# Editing a nanobody against a VOC domain-containing protein

## The starting design

The target is a VOC domain-containing protein from Allobranchiibius, and the binder is a 113-residue nanobody. Every structure and outcome here is a computer prediction, with no binding measured.

Target sequence: MTQNTEPHAIQGAPSYIELGVEDADRARAFYGALFGWRMNGAAGPGQASTGGLNIGIHDHDPSSLLEVFFTVHDLDSAIAKVAELGGRIVGDIHAESAEFGRWVECDDDQGVRFGLRQPAG

Starting nanobody: EVQLVESGGGVVQPGGSLRLSCVASRITYIILLVAWYRQTPGNQRDWLATIDDRGRTRYADSVKGRFTVSRDNAKNTVYLQMNSLRPEDTALYYCRDNRFGYWGQGTLVTVSS

This is the structural model for those sequences.
Amino acid sequence: MTQNTEPHAIQGAPSYIELGVEDADRARAFYGALFGWRMNGAAGPGQASTGGLNIGIHDHDPSSLLEVFFTVHDLDSAIAKVAELGGRIVGDIHAESAEFGRWVECDDDQGVRFGLRQPAG
Amino acid sequence: EVQLVESGGGVVQPGGSLRLSCVASRITYIILLVAWYRQTPGNQRDWLATIDDRGRTRYADSVKGRFTVSRDNAKNTVYLQMNSLRPEDTALYYCRDNRFGYWGQGTLVTVSS
């Protein structure tokens, strides 16, 4: 039996991945060949679905990072807890997508970049 | 709505220098990944340089050694220092929040004798 459940409903579960690369077309080719990812659009930055969570890809990123966003049920409480635990938020809190919800990027107490995401509804 | 605002464009002679600035329209909006692009009439925007929030950079080959991107986090400002300017650098220059795709309106750089 296969359940099509959105991982955003589970506190602390990864629910989105953002891949920052040098060249988005090379990333499309690499992960398309390796995993069969289907990207929207014809070329360049975009998004893929893996059936469990979406992968975003942007280009010209000197960090070459794979950033994971974890679901939380209450973003404001999670942000306070991040600070209490020695981490910090980076940038702003965003509430720009009804499907993605409210979100923010963070560094943990060792400088590891990750995201927090409170899905809508 | 967040807009990026470029400034510092102008007219300069070949061999000259200019420094462009990029800020967000809201002073509290922090831009984590900023890219500079330029555009000439009839062409697509060309990527030039990127800087992340930790100061790491990348450059297009066409501007390596002449252009330097930097940031001043205290002022929430990103700069593009352009040296040894040539007539072919004449273009409309844009900064972009490269994670979210927000563009500025552009600042014109003209390199002519």

Residues are numbered sequentially along each chain, not by an antibody scheme. All three binding loops meet the target. In CDR1, Tyr29, Ile30 and Leu32 lie along the target loop from Val90 to His94, while Leu33 touches target Asp61. In CDR2, Thr50, Asp52, Arg56 and Arg58 gather around target His60 to Ser63, helped by framework Trp47, and Asp53 pairs with target Arg113. In CDR3, Asn98 hydrogen-bonds to the backbone of target Asp59, Arg99 pairs with target Glu67 and Glu105, and Phe100 rests on target Trp103.

Each candidate is compared with the parent, the best design so far. Edited residues always belong to the nanobody.

## Candidate 1: Y29R and R58S

Y29R with R58S is predicted to improve binding, and this candidate becomes the parent. Tyr29 lay against target Asp92 and His94; Arg29 lies along Ile89 and Gly91 and makes a backbone hydrogen bond to Asp92, which neighbouring Thr28 now also binds. Ser58 gives up a salt bridge to target Glu22. Closer CDR1 pairing may outweigh that sacrifice, though neither edit is tested alone.

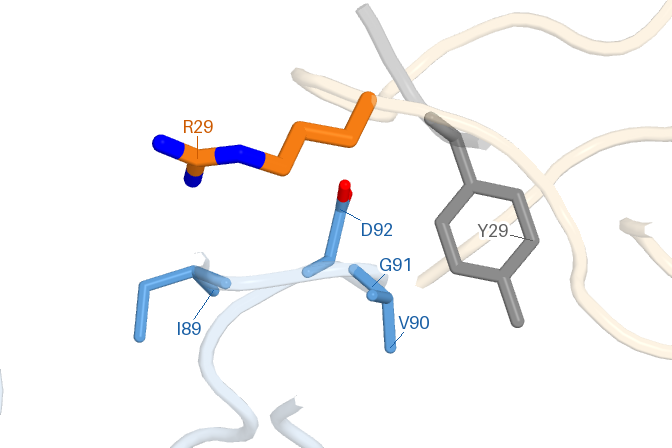
Y29R beside target Ile89 to Asp92, with the old side chain gray, the new one orange and target residues blue. Only one of the repeated predictions is pictured each time, with dashes for its possible hydrogen bonds; the description keeps to bonds found in a majority of the models.

## Candidate 2: D53L and R99S

D53L and R99S bring a large predicted loss. Leu53 cannot keep the salt bridge to target Arg113 and settles against His94 and Trp103. Ser99 still contacts target His58 but loses Glu67 and Glu105. The nanobody shifts, and Thr28 releases target Asp92, suggesting that one or both original side chains help position it.

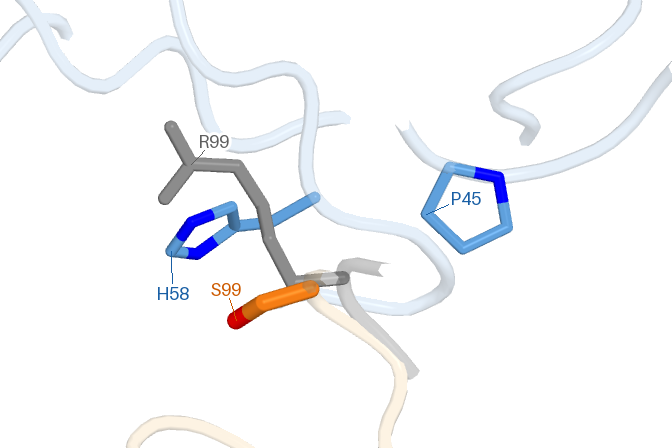
R99S with target Pro45 and His58.

## Candidate 3: R29T, L33W and D52S

R29T, L33W and D52S are predicted to impair binding severely, leaving no reliable pose. The edits shorten the side chain lying along target Ile89 and Gly91, and add bulk and remove a charge near Asp61. Their effects cannot be separated.

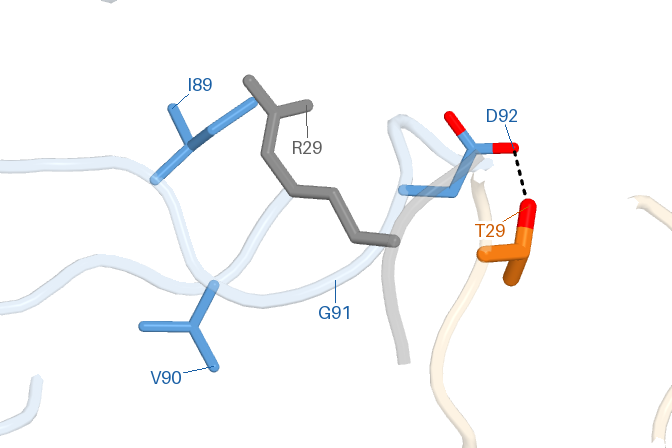
R29T beside target Ile89 to Asp92.

## Candidate 4: T28E, R29Y and R54E

T28E, R29Y and R54E give a predicted loss. The pose moves, and neither Glu28 nor Tyr29 holds the target, so their predecessors' bonds to Asp92 vanish. Glu54 trades a salt bridge with target Asp107 for one with Arg113, but also approaches the like-charged Glu105. The new ion pair apparently cannot compensate for the loosened CDR1.

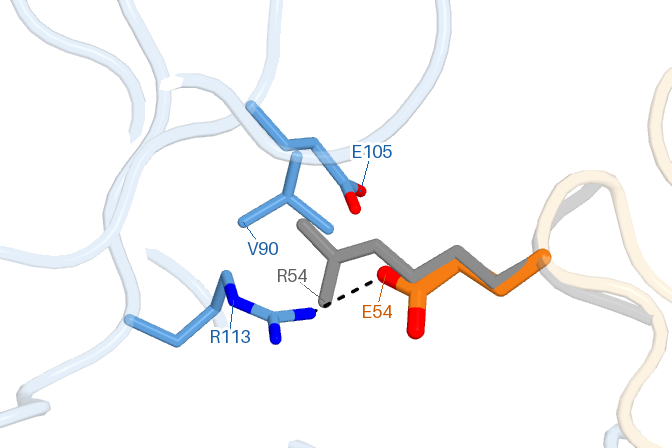
R54E with target Val90, Glu105 and Arg113.

## Candidate 5: I30V, L33S and R99L

With I30V, L33S and R99L, predicted binding falls sharply and no convincing complex forms. Ile30 only grazed the target, so likelier causes are the smaller side chain against target Asp61 and a leucine that cannot pair with Glu67 or Glu105.

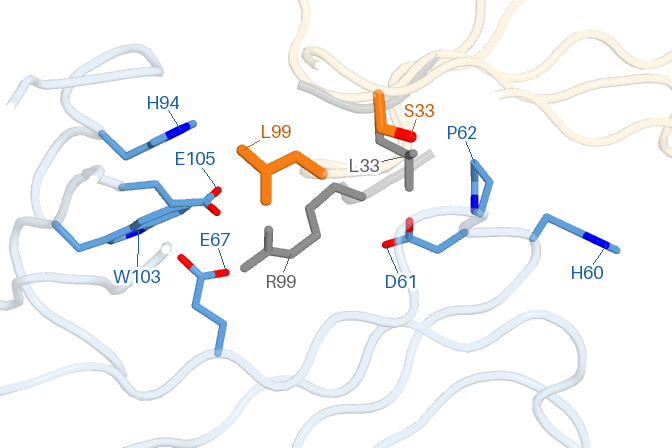
R99L and L33S laid onto the parent's pose, near target Asp61, Glu67 and Glu105.

## Candidate 6: L33G, T50G and R99Q

L33G, T50G and R99Q also produce a large predicted loss, with no dependable pose. The glycines remove side chains that fitted against target His60, Asp61 and Pro62, and may make the loops floppier. Glutamine remains polar but lacks arginine's reach and charge.

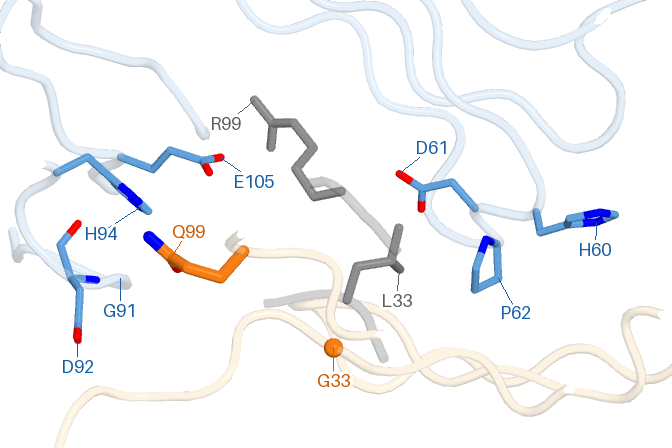
R99Q and L33G laid onto the parent's pose, near target Asp61 and Glu105.

## Candidate 7: L33Y, D53A and N98Y

L33Y, D53A and N98Y are predicted to impair binding greatly, and the nanobody's placement becomes uncertain. Alanine cannot pair with target Arg113, and the tyrosines may crowd Asp59 and Asp61, where smaller residues sat.

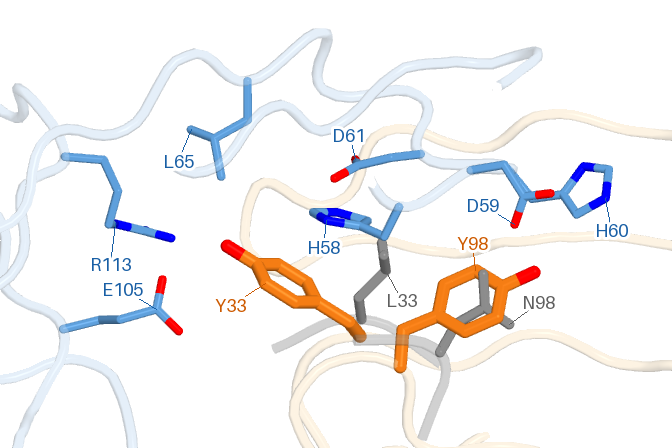
N98Y and L33Y laid onto the parent's pose, near target His58 to Asp61.

## Candidate 8: I30Y, L32R and N98Q

I30Y, L32R and N98Q yield a predicted gain and are carried forward. Where Ile30 scarcely touched, Tyr30 covers target Val90 and Gly91 and hydrogen-bonds to the backbone of Gly91 and Asp92. Arg32 keeps leucine's packing on target Val90 and Glu105, adding salt bridges to Asp61 and Glu105 and a hydrogen bond to Ser63. A long, positive side chain plausibly suits this acidic patch, despite nearby target Arg113.

The longer Gln98 binds the side chain of target Asp59 as well as its backbone, and the unedited Asp53 gains a salt bridge to target Arg88. Any of the edits may contribute.

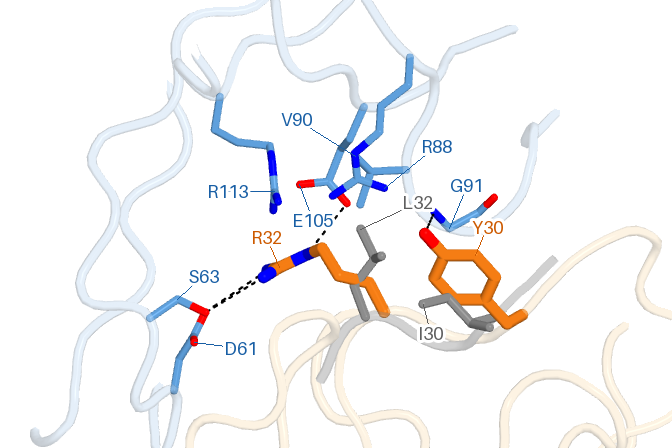
L32R and I30Y with target Asp61, Ser63, Val90, Gly91 and Glu105.

## Candidate 9: D53S, Q98H and R99S

D53S, Q98H and R99S cause a steep predicted loss, without a credible pose. The serines cannot reproduce the salt bridges from Asp53 to target Arg88 and Arg113, or from Arg99 to Glu18, Glu67 and Glu105. Histidine may also fit target Asp59 less well than flexible glutamine.

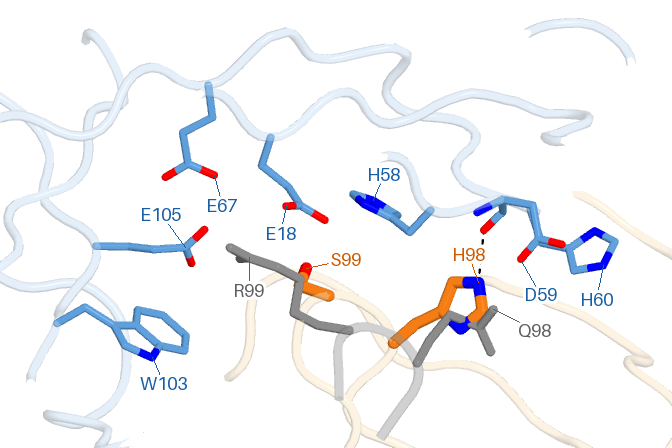
R99S and Q98H with target Glu18, Asp59, Glu67 and Glu105.

## Candidate 10: T28Y, R54P and F100I

T28Y, R54P and F100I are predicted to impair binding heavily. Tyr28 loses threonine's backbone bond to target Asp92, and neighbouring Arg29 lets go of Ile89. Pro54 abandons target Asp107 and Gly111 and may constrain CDR2. Ile100 touches target His94 and Trp103 as phenylalanine did, so the visible damage lies elsewhere.

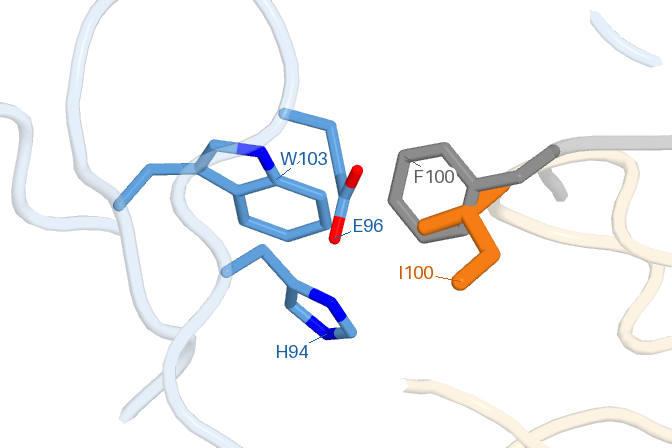
F100I with target His94, Glu96 and Trp103.

## Candidate 11: R56Y and R99Y

R56Y and R99Y leave predicted binding about the same, and the parent stays. Tyr56 rests on target Pro62 as arginine did. Tyr99 loses the salt bridges but still packs against target Glu18, His58 and Trp103, and hydrogen-bonds to Glu67. In this setting, a large side chain with a polar tip may matter more at position 99 than charge.

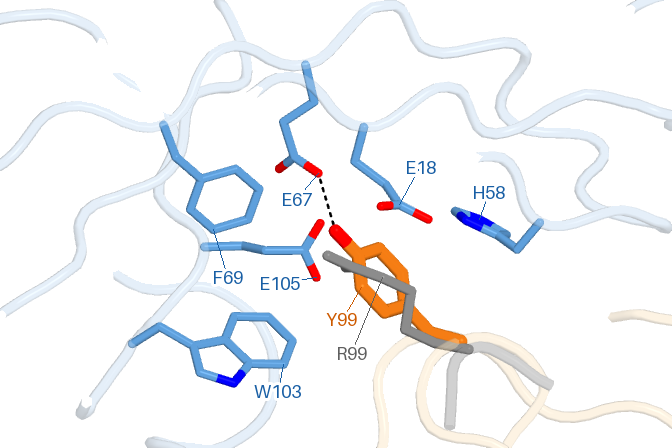
R99Y with target Glu18, His58, Glu67, Trp103 and Glu105.

## Candidate 12: R29Y, Y30I and R32P

R29Y, Y30I and R32P amount to a predicted loss. Tyr29 hydrogen-bonds to target Asp92, but both it and Ile30 give up their predecessors' bonds to the backbone of that loop. Pro32 touches target Val90 and Gly91 without replacing the salt bridges to Asp61 and Glu105. Packing seems a poor substitute for this polar network.

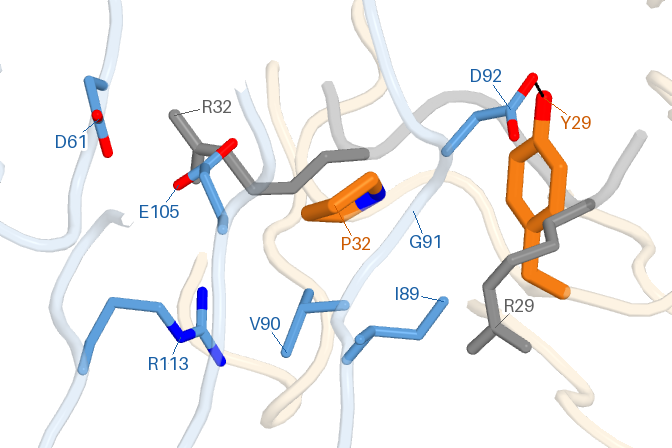
R32P and R29Y with target Asp61, Ile89 to Asp92 and Glu105.

## Candidate 13: R54N, F100L and Y102N

R54N, F100L and Y102N are predicted to improve binding, making this the new parent. Asn54 forfeits bonds to target Asp107 and Gly111 but removes a positive charge near Arg88 and Arg113. Leu100 keeps the packing on target His94 and Trp103, and position 102 has no lasting contact before or after. Reduced repulsion may help, but the contacts do not fully explain the gain, especially as Arg99 loses its salt bridges to target Glu67 and Glu105.

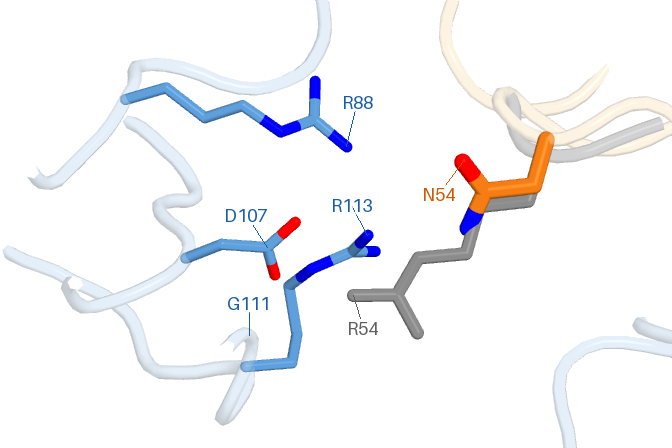
R54N with target Arg88, Asp107, Gly111 and Arg113.

## Candidate 14: R29T, D52V and Q98D

From R29T, D52V and Q98D comes a large predicted loss. Thr29 retains only packing on target Gly91, and neighbouring Tyr30 loses its backbone bonds too. Val52 exchanges a hydrogen bond to target Ser63 for packing. Asp98 no longer binds target Asp59, possibly because it is shorter and carries the same charge.

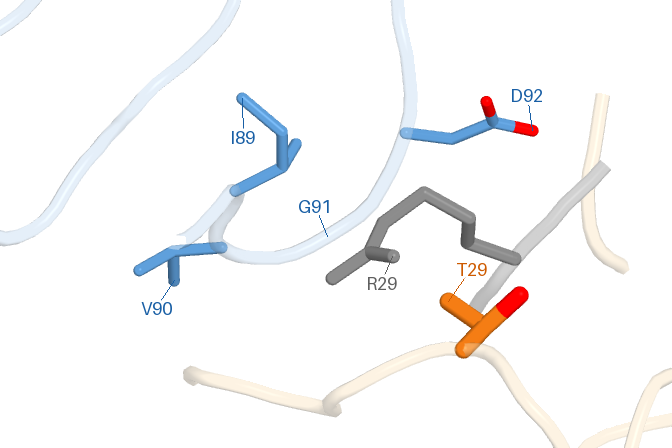
R29T beside target Ile89 to Asp92.

## Candidate 15: Y30W, R32P and L100I

Y30W, R32P and L100I lower predicted binding markedly. Trp30 lies on target Arg88 and Val90 without tyrosine's hydrogen bonds, and Arg29 loses its bonds to the Ile89 and Gly91 backbone. Pro32 again forfeits the salt bridges. Ile100 keeps leucine's partners, which points to CDR1 as the likelier cause.

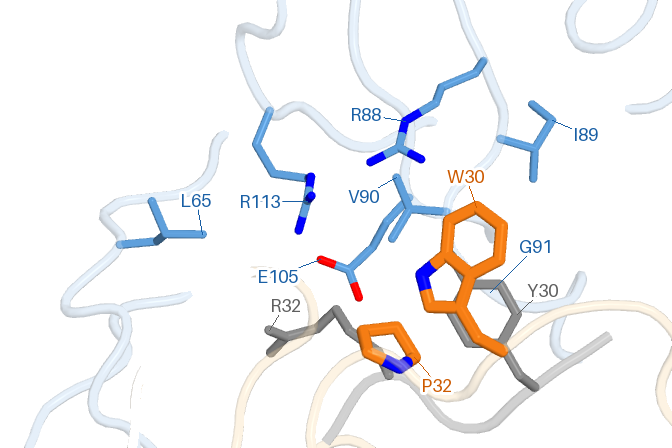
R32P and Y30W with target Arg88 to Gly91 and Glu105.

## Candidate 16: D52F and R56W

D52F and R56W lead to a major predicted loss and no trustworthy pose. Asp52 hydrogen-bonded to target Ser63, and Arg56 to the backbone of Pro62. The bulky rings may crowd this loop; since tyrosine was tolerated at 56, position 52 is the stronger suspect.

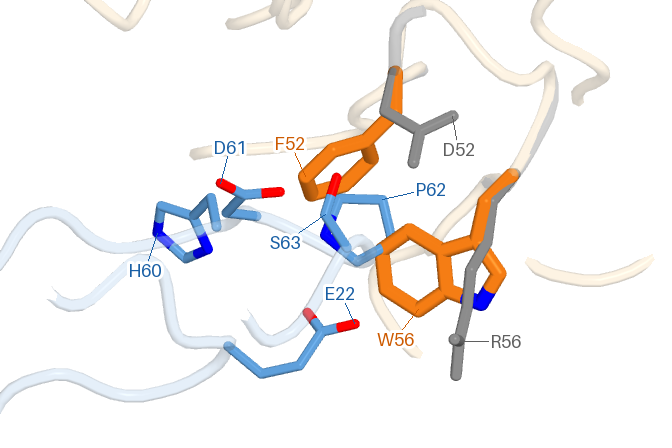
R56W and D52F laid onto the parent's pose, near target His60 to Ser63.

## Candidate 17: Q98D and L100Y

Q98D with L100Y is predicted to impair binding substantially. Asp98 again loses glutamine's hydrogen bonds to target Asp59, while Tyr100 still contacts His94 and Trp103. Farther away, Arg29 releases target Asp92. An acid facing an acid is a plausible cause, though the tyrosine may contribute.

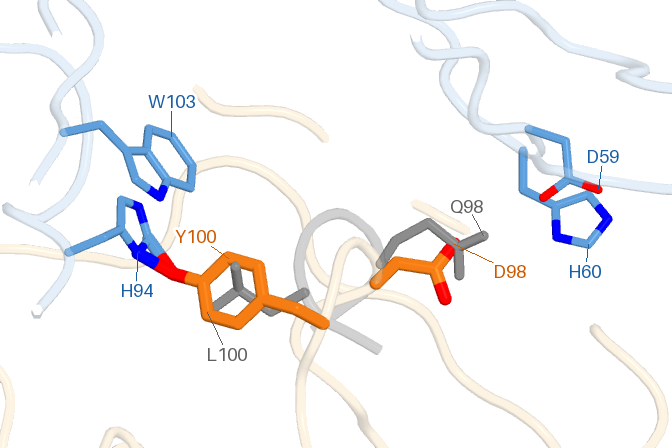
L100Y and Q98D with target Asp59, His60, His94 and Trp103.

## Candidate 18: I27N, Y30M and D52Y

For I27N, Y30M and D52Y, the predicted loss is large and the pose unresolved. The edits replace Ile27, which leaned on target Asp92, remove the ring covering Val90 and Gly91, and put bulk beside Ser63. Any could be responsible.

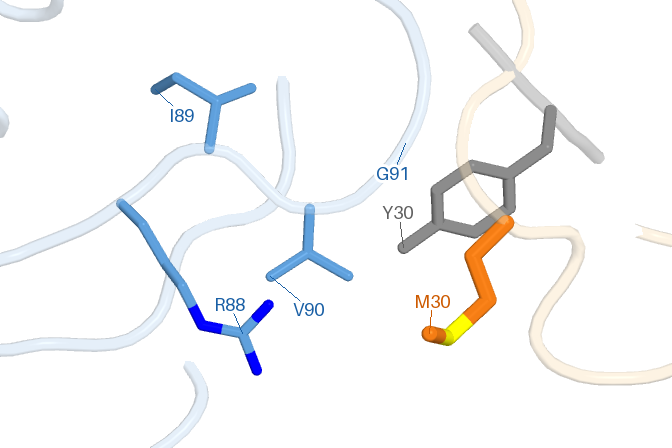
Y30M beside target Arg88 to Gly91.

## Candidate 19: T50I, R99G and L100M

T50I, R99G and L100M result in a large predicted loss. Ile50 still packs against target His60 and Pro62 but lacks the hydroxyl that can bond to the His60 backbone. Gly99 gives up target Glu18, His58 and Trp103, probably leaving a gap. Met100 keeps leucine's partners.

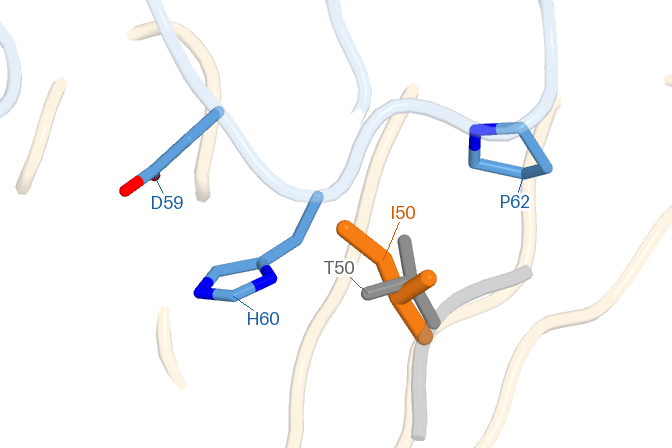
T50I with target Asp59, His60 and Pro62.

## The resulting design

Candidate 13 is the best overall, with a confidently modelled interface and a large predicted gain over the start. It carries Y29R, I30Y, L32R, R54N, R58S, N98Q, F100L and Y102N.

Final nanobody: EVQLVESGGGVVQPGGSLRLSCVASRITRYIRLVAWYRQTPGNQRDWLATIDDNGRTSYADSVKGRFTVSRDNAKNTVYLQMNSLRPEDTALYYCRDQRLGNWGQGTLVTVSS

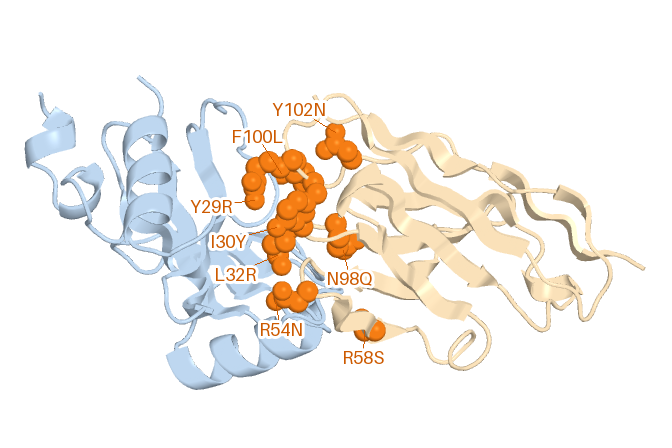
The final complex, with the target pale blue, the nanobody pale orange and side chains that differ from the start as orange spheres.

## What this target wants from a binder

Because edits came in groups, these preferences are inferences. The predictions favor a CDR1 that hydrogen-bonds along target Ile89 to Asp92 through Thr28, Arg29 and Tyr30, with a long, positive side chain at 32 bridging target Asp61 and Glu105. In CDR2, they favor a hydroxyl at 50 for the target's His60 backbone, Asp52 beside target Ser63, and an acid at 53 for target Arg88 and Arg113, with neutral asparagine at 54.

In CDR3, they favor a neutral amide at 98 for target Asp59, and arginine or tyrosine at 99 against target Glu18, His58 and Trp103. Leucine serves at 100 against target His94 and Trp103, although contacts alone do not distinguish it from the alternatives.

The predictions argue against proline at 32, rings at 52, an acid at 98 and small residues at 99. Every candidate that replaces Leu33, Asp52 or Asp53 shows a large predicted loss, so these are best retained.